# Reading a Binder Interface on a RidA Family Protein, One Replacement at a Time

The target is a RidA family protein from Gammaproteobacteria; the sequence used here may be one domain of it. Proteins of this family are best known for clearing reactive enamine and imine intermediates of metabolism.

Target sequence: MISNLKTALIVAGTLLVSACTSAPTIERKNYYAWENDYGYSQVVSAGNTIYISGIASDKATFAEQIKEINANINKILKDYGVDSDAIVKQVIYTTDIEGMKAHTKLRKTFFNKDKYPSSSIVQVSRLYEKGHFLEIEIVAVVPNK

The site combines helix residues, among them W34, F62, Q65, G99, A102 and H103, with loop residues D58 to T61, D96 and E129 to F133. It therefore offers positive charge at K130, negative charge at D58, D96 and E129, aromatic surface at F62 and F133, and exposed backbone around A60 and G131.

The binder is a minibinder of 75 residues.

Starting binder sequence: GFSAEAIEALPFSELSAAELFSLAQQTEAEMDKVEQAVGSVYPDEEYIRLNALLARLKKALREQLARDAAEAGQQ

In silico complex, binder last:
């Protein structure tokens, strides 16, 4: 394996590098007073990764809800100095998967071409409030503070 | 019985928070009935009408609760 003394000394030298590891800093950001009442935070960051709690909309139609939800996600991303390119994971919960499929073209307009996130879209039997067609939760990666 | 037309015509700004809450609950119950009768609600005209009514009632309720809180704080 080691054929000479020079090679052994180089390998031993590289083993002295110490890695400094620590748990990422966890911060929570609230946007509305009801978050405390219901026991959640709109955003939780762990280092450079942010977790955006599911966002829904009280608008009447599927399309209006998609637009409002994505507008609210974009406002949060802007607070962190980023846009939709920073989204690495999206999960969409819908009460009507056929409605979600029918709005694919609209949904895609909220991302730059070739910058789509990792994504799951699933139907659930109900969401928290009546009249919500969908709810979107997000994971994004943001620059160092 | 439930009548979306009758509720839509009400002057929401003149209703109490309790009245608005009750109308929202009645509207949700009607949406449940439509949901049980159709296979997919997203394109259903009556469901969308009721969801629009529900959105108006929720907005009015939030505004009335804010006014009630402001008036109590002036005491």
């Amino acid at each position: 394996m080691i054929s000479n003394l020079k090679t052994a000394l180089i390998v031993a030298g590289t083993l002295l590098v110490s890695a400094c590891t620590s748990a990422p800093t966890i911060e929570r950001k609230n946007y509305y007073a009801w978050e405390n009442d219901y026991g959640y935070s709109q955003v939780v960051s762990a280092g450079n990764t942010i977790y955006i709690s599911g966002i829904a909309s009280d608008k009447a139609t599927f399309a209006e809800q998609i637009k409002e939800i994505n507008a609210n996600i974009n406002k949060i991303l802007k607070d962190y100095g980023v846009d939709s390119d920073a989204i690495v994971k999206q999960v969409i919960y819908t009460t009507d998967i056929e409605g979600m499929k029918a709005h694919t073209k609209l949904r895609k307009t909220f991302f730059n071409k070739d910058k789509y996130p990792s994504s799951s879209i699933v139907q659930v039997s109900r969401l928290y409030e009546k009249g919500h067609f969908l709810e979107i939760e997000i994971v994004a990666v943001v620059p160092n503070k | 019985g439930f009548s979306a037309e009758a509720i839509e015509a009400l002057p929401f700004s003149e209703l109490s928070a309790a009245e608005l809450f009750s109308l929202a609950q009645q509207t949700e119950a009607e949406m449940d009935k439509v949901e049980q009768a159709v296979g997919s609600v997203y394109p259903d005209e009556e469901y969308i009408r009721l969801n629009a009514l529900l959105a108006r009632l929720k907005k009015a309720l939030r505004e009335q609760l804010a006014r009630d809180a402001a008036e109590a704080g002036q005491q």

In the starting model, binder helix 2 places E28, M31, D32 and E35 around target K130, with D32 and E35 forming salt bridges to it. In the loop that follows, S40 hydrogen-bonds to D96 and Y42 lies against F62, H103 and F133. On helix 3, Y47 and I48 touch F133, N51 reaches the backbone of A60 and G131, L54 touches K130, and K58 and R62 pair with acidic target residues.

Structures and outcomes alike are computed here, and nothing has been measured. Each trial alters the parent, meaning the best design so far.

## Trial 1: D32Q

Is the predicted binding of the binder to the target lower or higher after D32Q? Lower, and by a large margin, so the parent stays as it is. D32 sits on binder helix 2, where its negative side chain forms a salt bridge with target K130. For Q32 the model finds no placement it can trust, so no new contact can be read. A likely reason is charge: glutamine is polar but neutral, and cannot pair with a lysine as aspartate does.

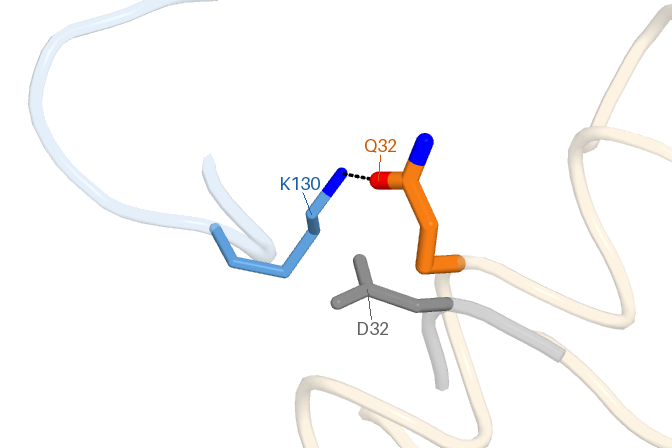
Close-up of D32Q, with the old side chain in gray, the new one in orange and target residue K130 in blue. These views use one predicted model apiece and draw its polar contacts as dashes; some don't hold up in repeat predictions, and the text doesn't count them.

## Trial 2: A18E/K58R

Could A18E/K58R strengthen, weaken or preserve binding to the target? It strengthens it, by this computed estimate, and the pair is carried forward in the new parent. Position 18, on helix 2, has no lasting target contact before or after. On helix 3, K58 forms salt bridges with target D58 and E129; R58 keeps both, and its side chain adds a hydrogen bond to the backbone of K130. That extra bond may explain the gain, since arginine has more hydrogen-bonding groups than lysine, but the two replacements are not tested apart. One less welcome change is that binder E28 now lies near E129, a like charge.

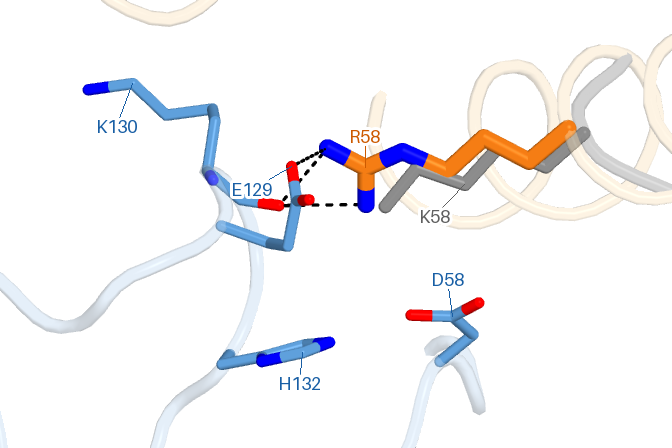
Close-up of K58R, with target residues D58, E129, K130 and H132.

## Trial 3: E45P

Does E45P turn this into a better or a worse binder? Neither, as predicted; it stays comparable, and the parent is kept. Position 45 lies on helix 3 and touches nothing steadily on the target, as glutamate or as proline. The one recorded shift is elsewhere, where binder L54 no longer rests against K130. A residue facing away from the target can plausibly change with little effect on binding.

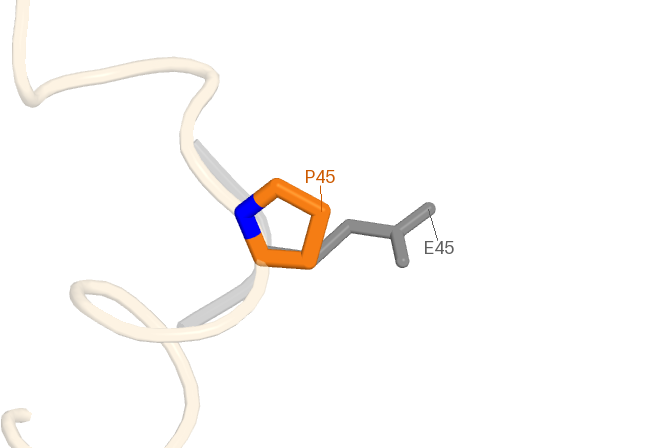
Close-up of E45P, where no target residue is close enough to be drawn.

## Trial 4: D32S/N51Q

Is the D32S/N51Q variant worse at binding the target than the parent? Yes, it is predicted to be far worse, and it is set aside. D32 gives up its salt bridge with K130, because serine has no charge. N51, on helix 3, hydrogen-bonds through its side chain to the backbone of target A60 and G131 and lies against both. Glutamine has the same amide group on a longer chain, so the loss there could be one of fit. The model is not confident of the new pose, and the pair cannot be split into separate shares.

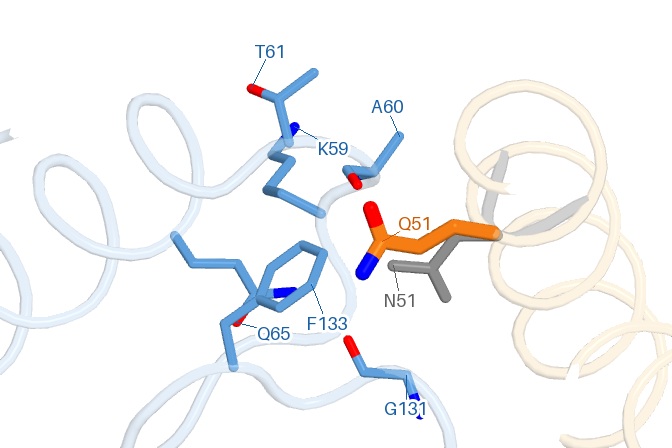
Close-up of N51Q laid onto the earlier design's pose, with target residues K59, A60, T61, Q65, G131 and F133.

## Trial 5: E35F

Is binding lower or higher after E35F? Much lower, according to the prediction, and the parent is unchanged. E35 is another helix 2 acid that forms a salt bridge with target K130. Phenylalanine is large, aromatic and uncharged, so it cannot make that pairing, which is the probable cost. The variant's pose is too uncertain to show what F35 does instead.

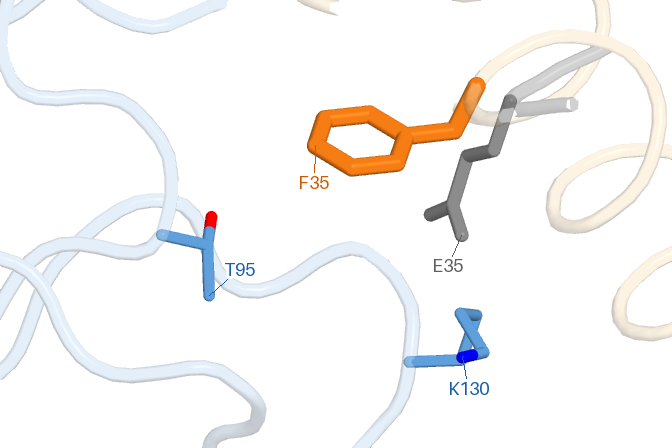
Close-up of E35F, with target residues T95 and K130.

## Trial 6: E28L

What is the best estimate for E28L: does it strengthen, weaken or preserve binding? It weakens it greatly, by this computed estimate, and the parent stays. E28, on helix 2, lies against K130 but also close to E129, so removing its charge might look harmless. L28 still lies against K130, while binder L54 loses its own contact there. The inference is that a negative charge beside K130 is worth more than the greasy contact leucine offers, despite the neighboring E129.

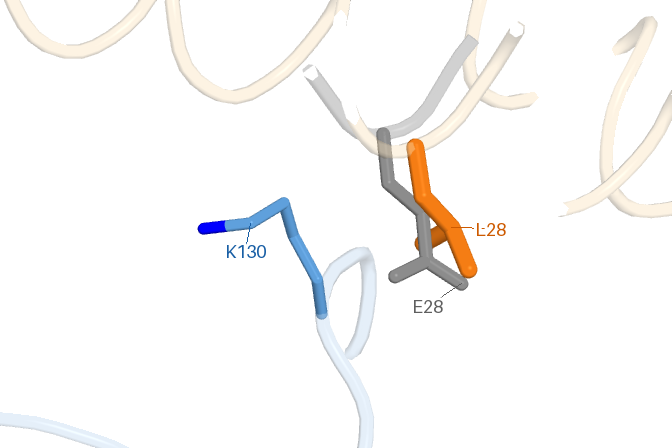
Close-up of E28L, with target residue K130.

## Trial 7: V41Y/N51E

Would V41Y/N51E make a better binder or a worse one? A much worse one, the model predicts, so neither replacement is kept. V41 is in the loop after helix 2, and its backbone, not its side chain, hydrogen-bonds to target D96. N51 on helix 3 supplies the side-chain hydrogen bonds to the backbone of A60 and G131. Glutamate there is longer than asparagine and adds a negative charge, which may suit that spot poorly. The new pose is unreliable, and the two effects remain entangled.

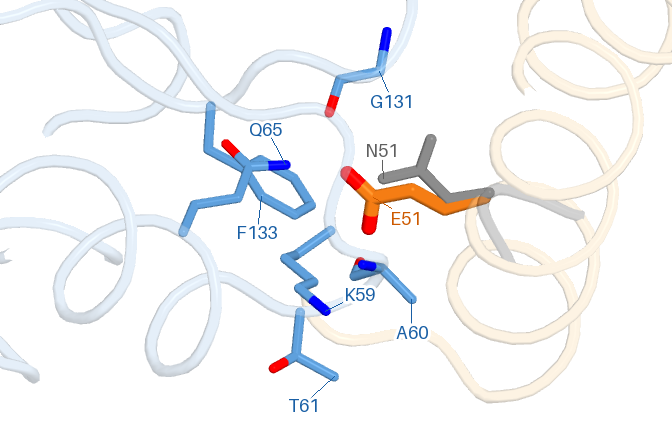
Close-up of N51E laid onto the earlier design's pose, with target residues K59, A60, T61, Q65, G131 and F133.

## Trial 8: A55G

Is the A55G variant worse at binding the target than the parent? No, it is predicted to be better, and it becomes the new parent. Position 55, on helix 3, only grazes target D58, and glycine does the same. Elsewhere, binder I48 gains a contact with A60. Glycine usually loosens a helix, so this result is not an obvious one, and the contacts explain it only thinly.

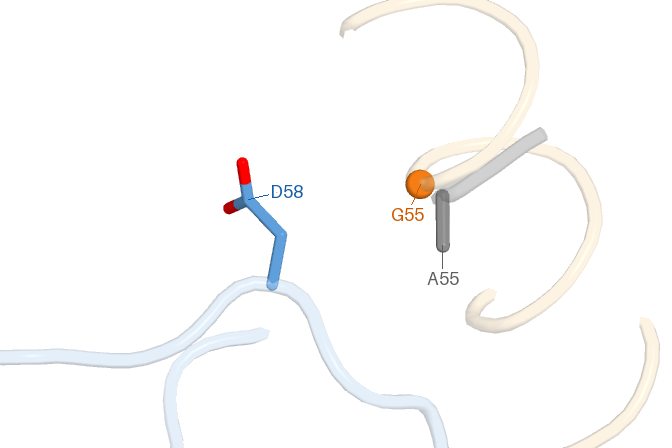
Close-up of A55G, with target residue D58.

## Trial 9: N51L

Is binding lower or higher after N51L? Far lower, by prediction, and the parent holds. This time N51 changes alone, so the loss belongs to this position. Asparagine's side chain bonds to the backbone of A60 and G131; leucine has no polar group with which to do so, which is the likely reason. No dependable pose emerges for L51.

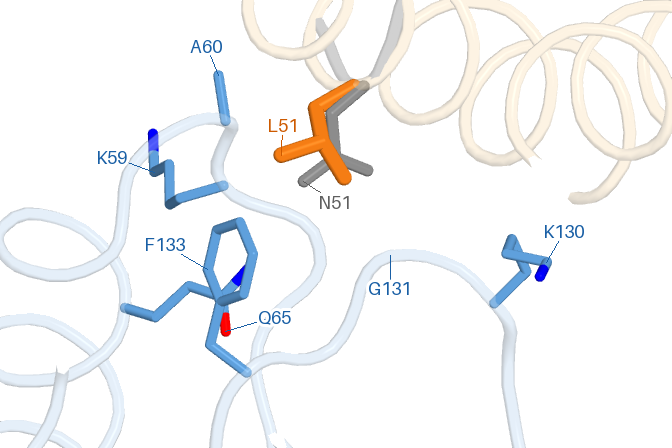
Close-up of N51L laid onto the earlier design's pose, with target residues K59, A60, Q65, K130, G131 and F133.

## Trial 10: I48L/N51L

Does I48L/N51L strengthen, weaken or preserve binding? It weakens it severely, by this computed estimate, and the parent remains. I48, on helix 3, lies against target A60, T61 and F133, and leucine is a similar greasy residue. N51L is already costly alone, so it may account for the result here. What I48L does by itself stays unknown, as the pose is again not trustworthy.

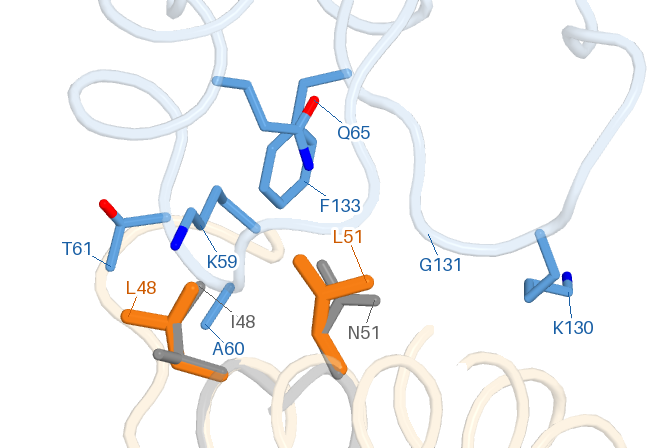
Close-up of N51L and I48L laid onto the earlier design's pose, with target residues K59, A60, T61, Q65, K130, G131 and F133.

## Trial 11: R62K

Does R62K give a better binder or a worse one? Neither; it is predicted to be comparable, and the parent is retained. R62, on helix 3, forms a salt bridge with target D58, and K62 forms it too. Both side chains are positive, which seems to be enough at this position.

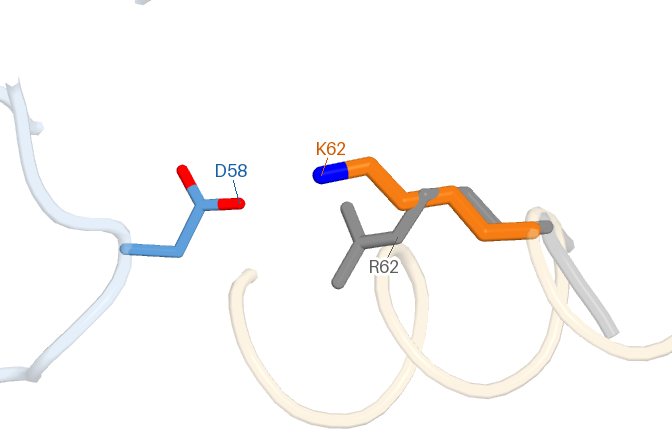
Close-up of R62K, with target residue D58.

## Trial 12: Y42K/R58L

Is the Y42K/R58L variant worse at binding than the parent? Yes, far worse by prediction, and it goes no further. The loop residue Y42 lies against target F62, D96, G99, H103 and F133, while R58 pairs with D58 and E129 and bonds to the backbone of K130. Lysine lacks the aromatic ring and leucine lacks the charge, so both contact sets are plausibly harmed. No confident pose is available to divide the blame.

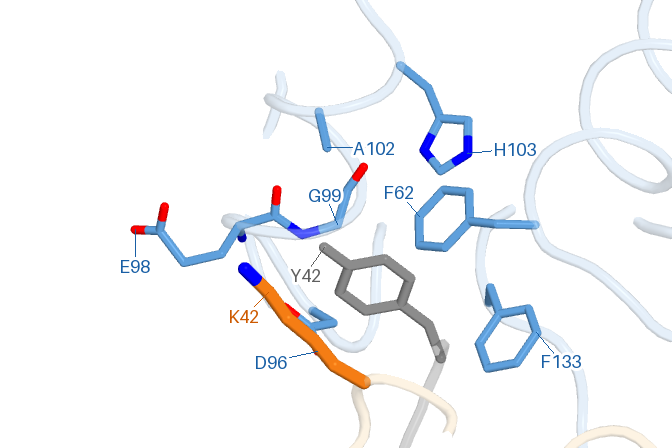
Close-up of Y42K laid onto the earlier design's pose, with target residues F62, D96, E98, G99, A102, H103 and F133.

## Trial 13: E35P/Y42M

Is binding lower or higher after E35P/Y42M? Much lower, the model predicts, and the parent stands. P35 has no charge for K130, and M42 has no ring to set against F62 and F133; neither keeps a steady target contact. The disturbance spreads, with I48 losing A60 and T61 and N51 losing its packing on A60, though R58 gains a contact with D58. The replacements come together, so their shares are unknown.

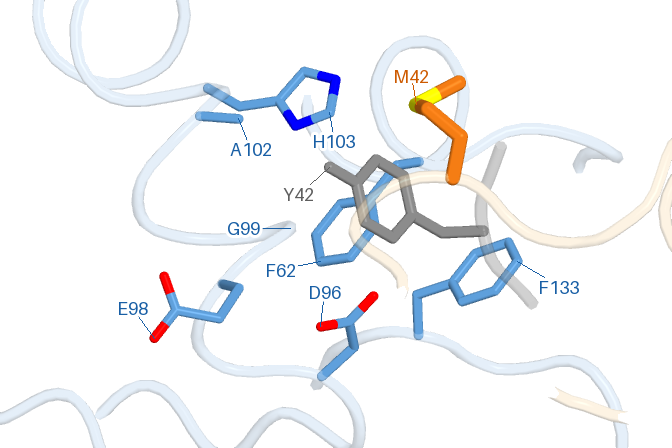
Close-up of Y42M, with target residues F62, D96, E98, G99, A102, H103 and F133.

## Trial 14: P43D/E45P

Does P43D/E45P strengthen, weaken or preserve binding? It strengthens it, by this computed estimate, and both replacements enter the new parent. Position 43 is in the loop and 45 begins the stretch of helix 3 nearby; neither touches the target steadily before or after. Some contacts even disappear: Y42 with D96, and I48 with A60 and F133. The contacts therefore do not explain the gain. E45P alone was neutral in an earlier parent, which hints at P43D or at the combination, without settling it.

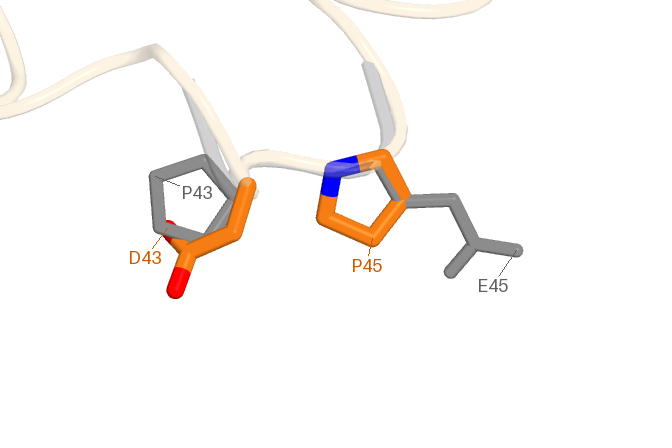
Close-up of P43D and E45P, where no target residue is close enough to be drawn.

## Trial 15: E28D/D32K

Does E28D/D32K make a better or a worse binder? A far worse one, as predicted, and the parent is kept. D28 is still acidic and still lies against K130. K32, by contrast, puts a positive charge where D32 had paired with that same lysine, and now only grazes it. Repulsion between like charges is the likelier cause, though E28D is not tested alone.

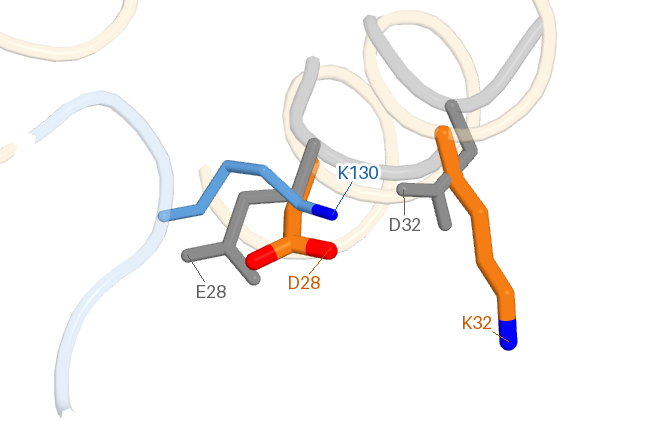
Close-up of E28D and D32K, with target residue K130.

## Trial 16: F12L/N51I

Is the F12L/N51I variant worse at binding than the parent? Yes, it is predicted to be far worse, and the parent stays. F12, in a loop, has no steady target contact, nor does L12. I51 still lies against A60 and G131 and adds F133, while Y42 regains D96 and I48 regains A60. What disappears is the hydrogen bonding from N51 to the backbone of A60 and G131. More greasy contact apparently does not repay that loss, though F12L may contribute.

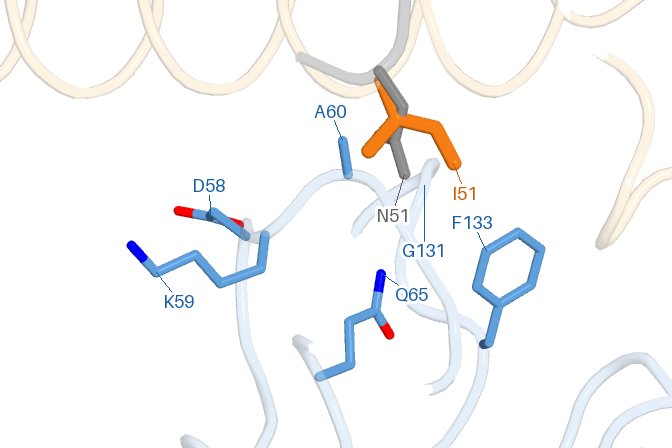
Close-up of N51I, with target residues D58, K59, A60, Q65, G131 and F133.

## Trial 17: S40Q/Y47L

Is binding lower or higher after S40Q/Y47L? Lower, by prediction, though not as drastically as in the heaviest losses, and the parent is unchanged. S40, in the loop, hydrogen-bonds to target D96, and Q40 does not. Y47, on helix 3, lies against F133, and L47 loses that contact, perhaps for want of an aromatic ring. Y42 gains packing and a backbone hydrogen bond at D96, which evidently does not compensate. The two losses cannot be weighed separately.

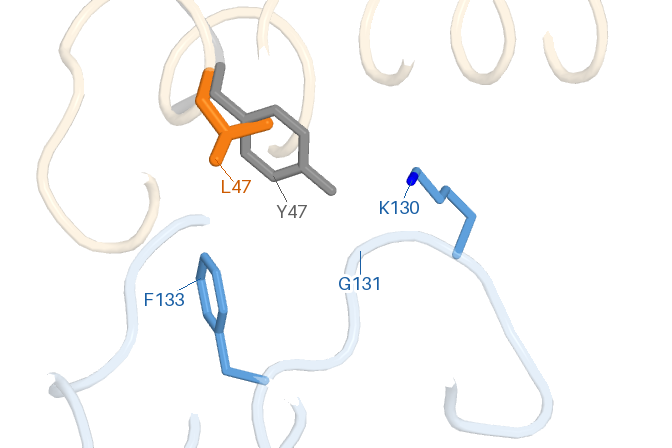
Close-up of Y47L, with target residues K130, G131 and F133.

## The final design and what this target wants

The best design overall is the parent that emerged from trial 14. It carries A18E, K58R, A55G, P43D and E45P, and is predicted to bind far better than the start.

Final binder sequence: GFSAEAIEALPFSELSAEELFSLAQQTEAEMDKVEQAVGSVYDDPEYIRLNALLGRLRKALREQLARDAAEAGQQ

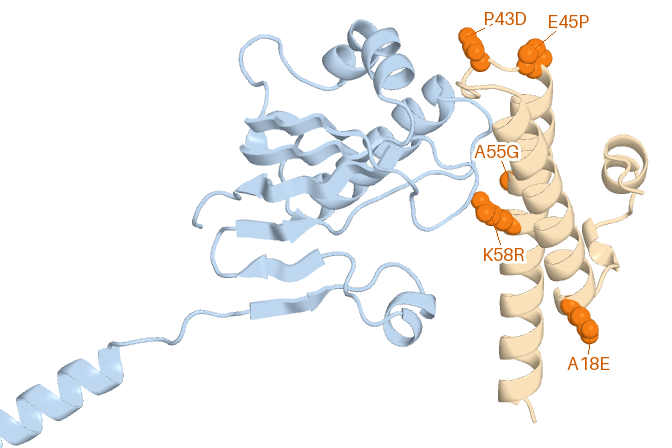
The whole final complex, with the target in pale blue, the binder in pale orange and the side chains that differ from the start as orange spheres.

The predictions favor a binder that surrounds target K130 with acid. D32 and E35 should stay negative: neutral D32Q and E35F each cost a great deal alone. E28 also favors an acid over leucine, while aspartate there remains unresolved.

N51 is the clearest polar position. It calls for a compact side chain that can hydrogen-bond to the backbone of A60 and G131. Leucine fails alone, and glutamine, glutamate and isoleucine all appear in variants that fare far worse, though each with a partner.

Facing D58 and E129, positive charge suits positions 58 and 62. Arginine is in the improved design at 58, and either arginine or lysine serves at 62. At 42 an aromatic ring looks valuable beside F62 and F133, with Y47 and S40 as probable supports, but these were only changed in pairs. I48 offers greasy contact that no trial isolates.

Away from the contacts, positions 18, 43, 45 and 55 tolerate change, and some changes there are predicted to help for reasons the contacts do not show. What to avoid is clearer: neutral or positive side chains facing K130, and greasy ones in place of N51.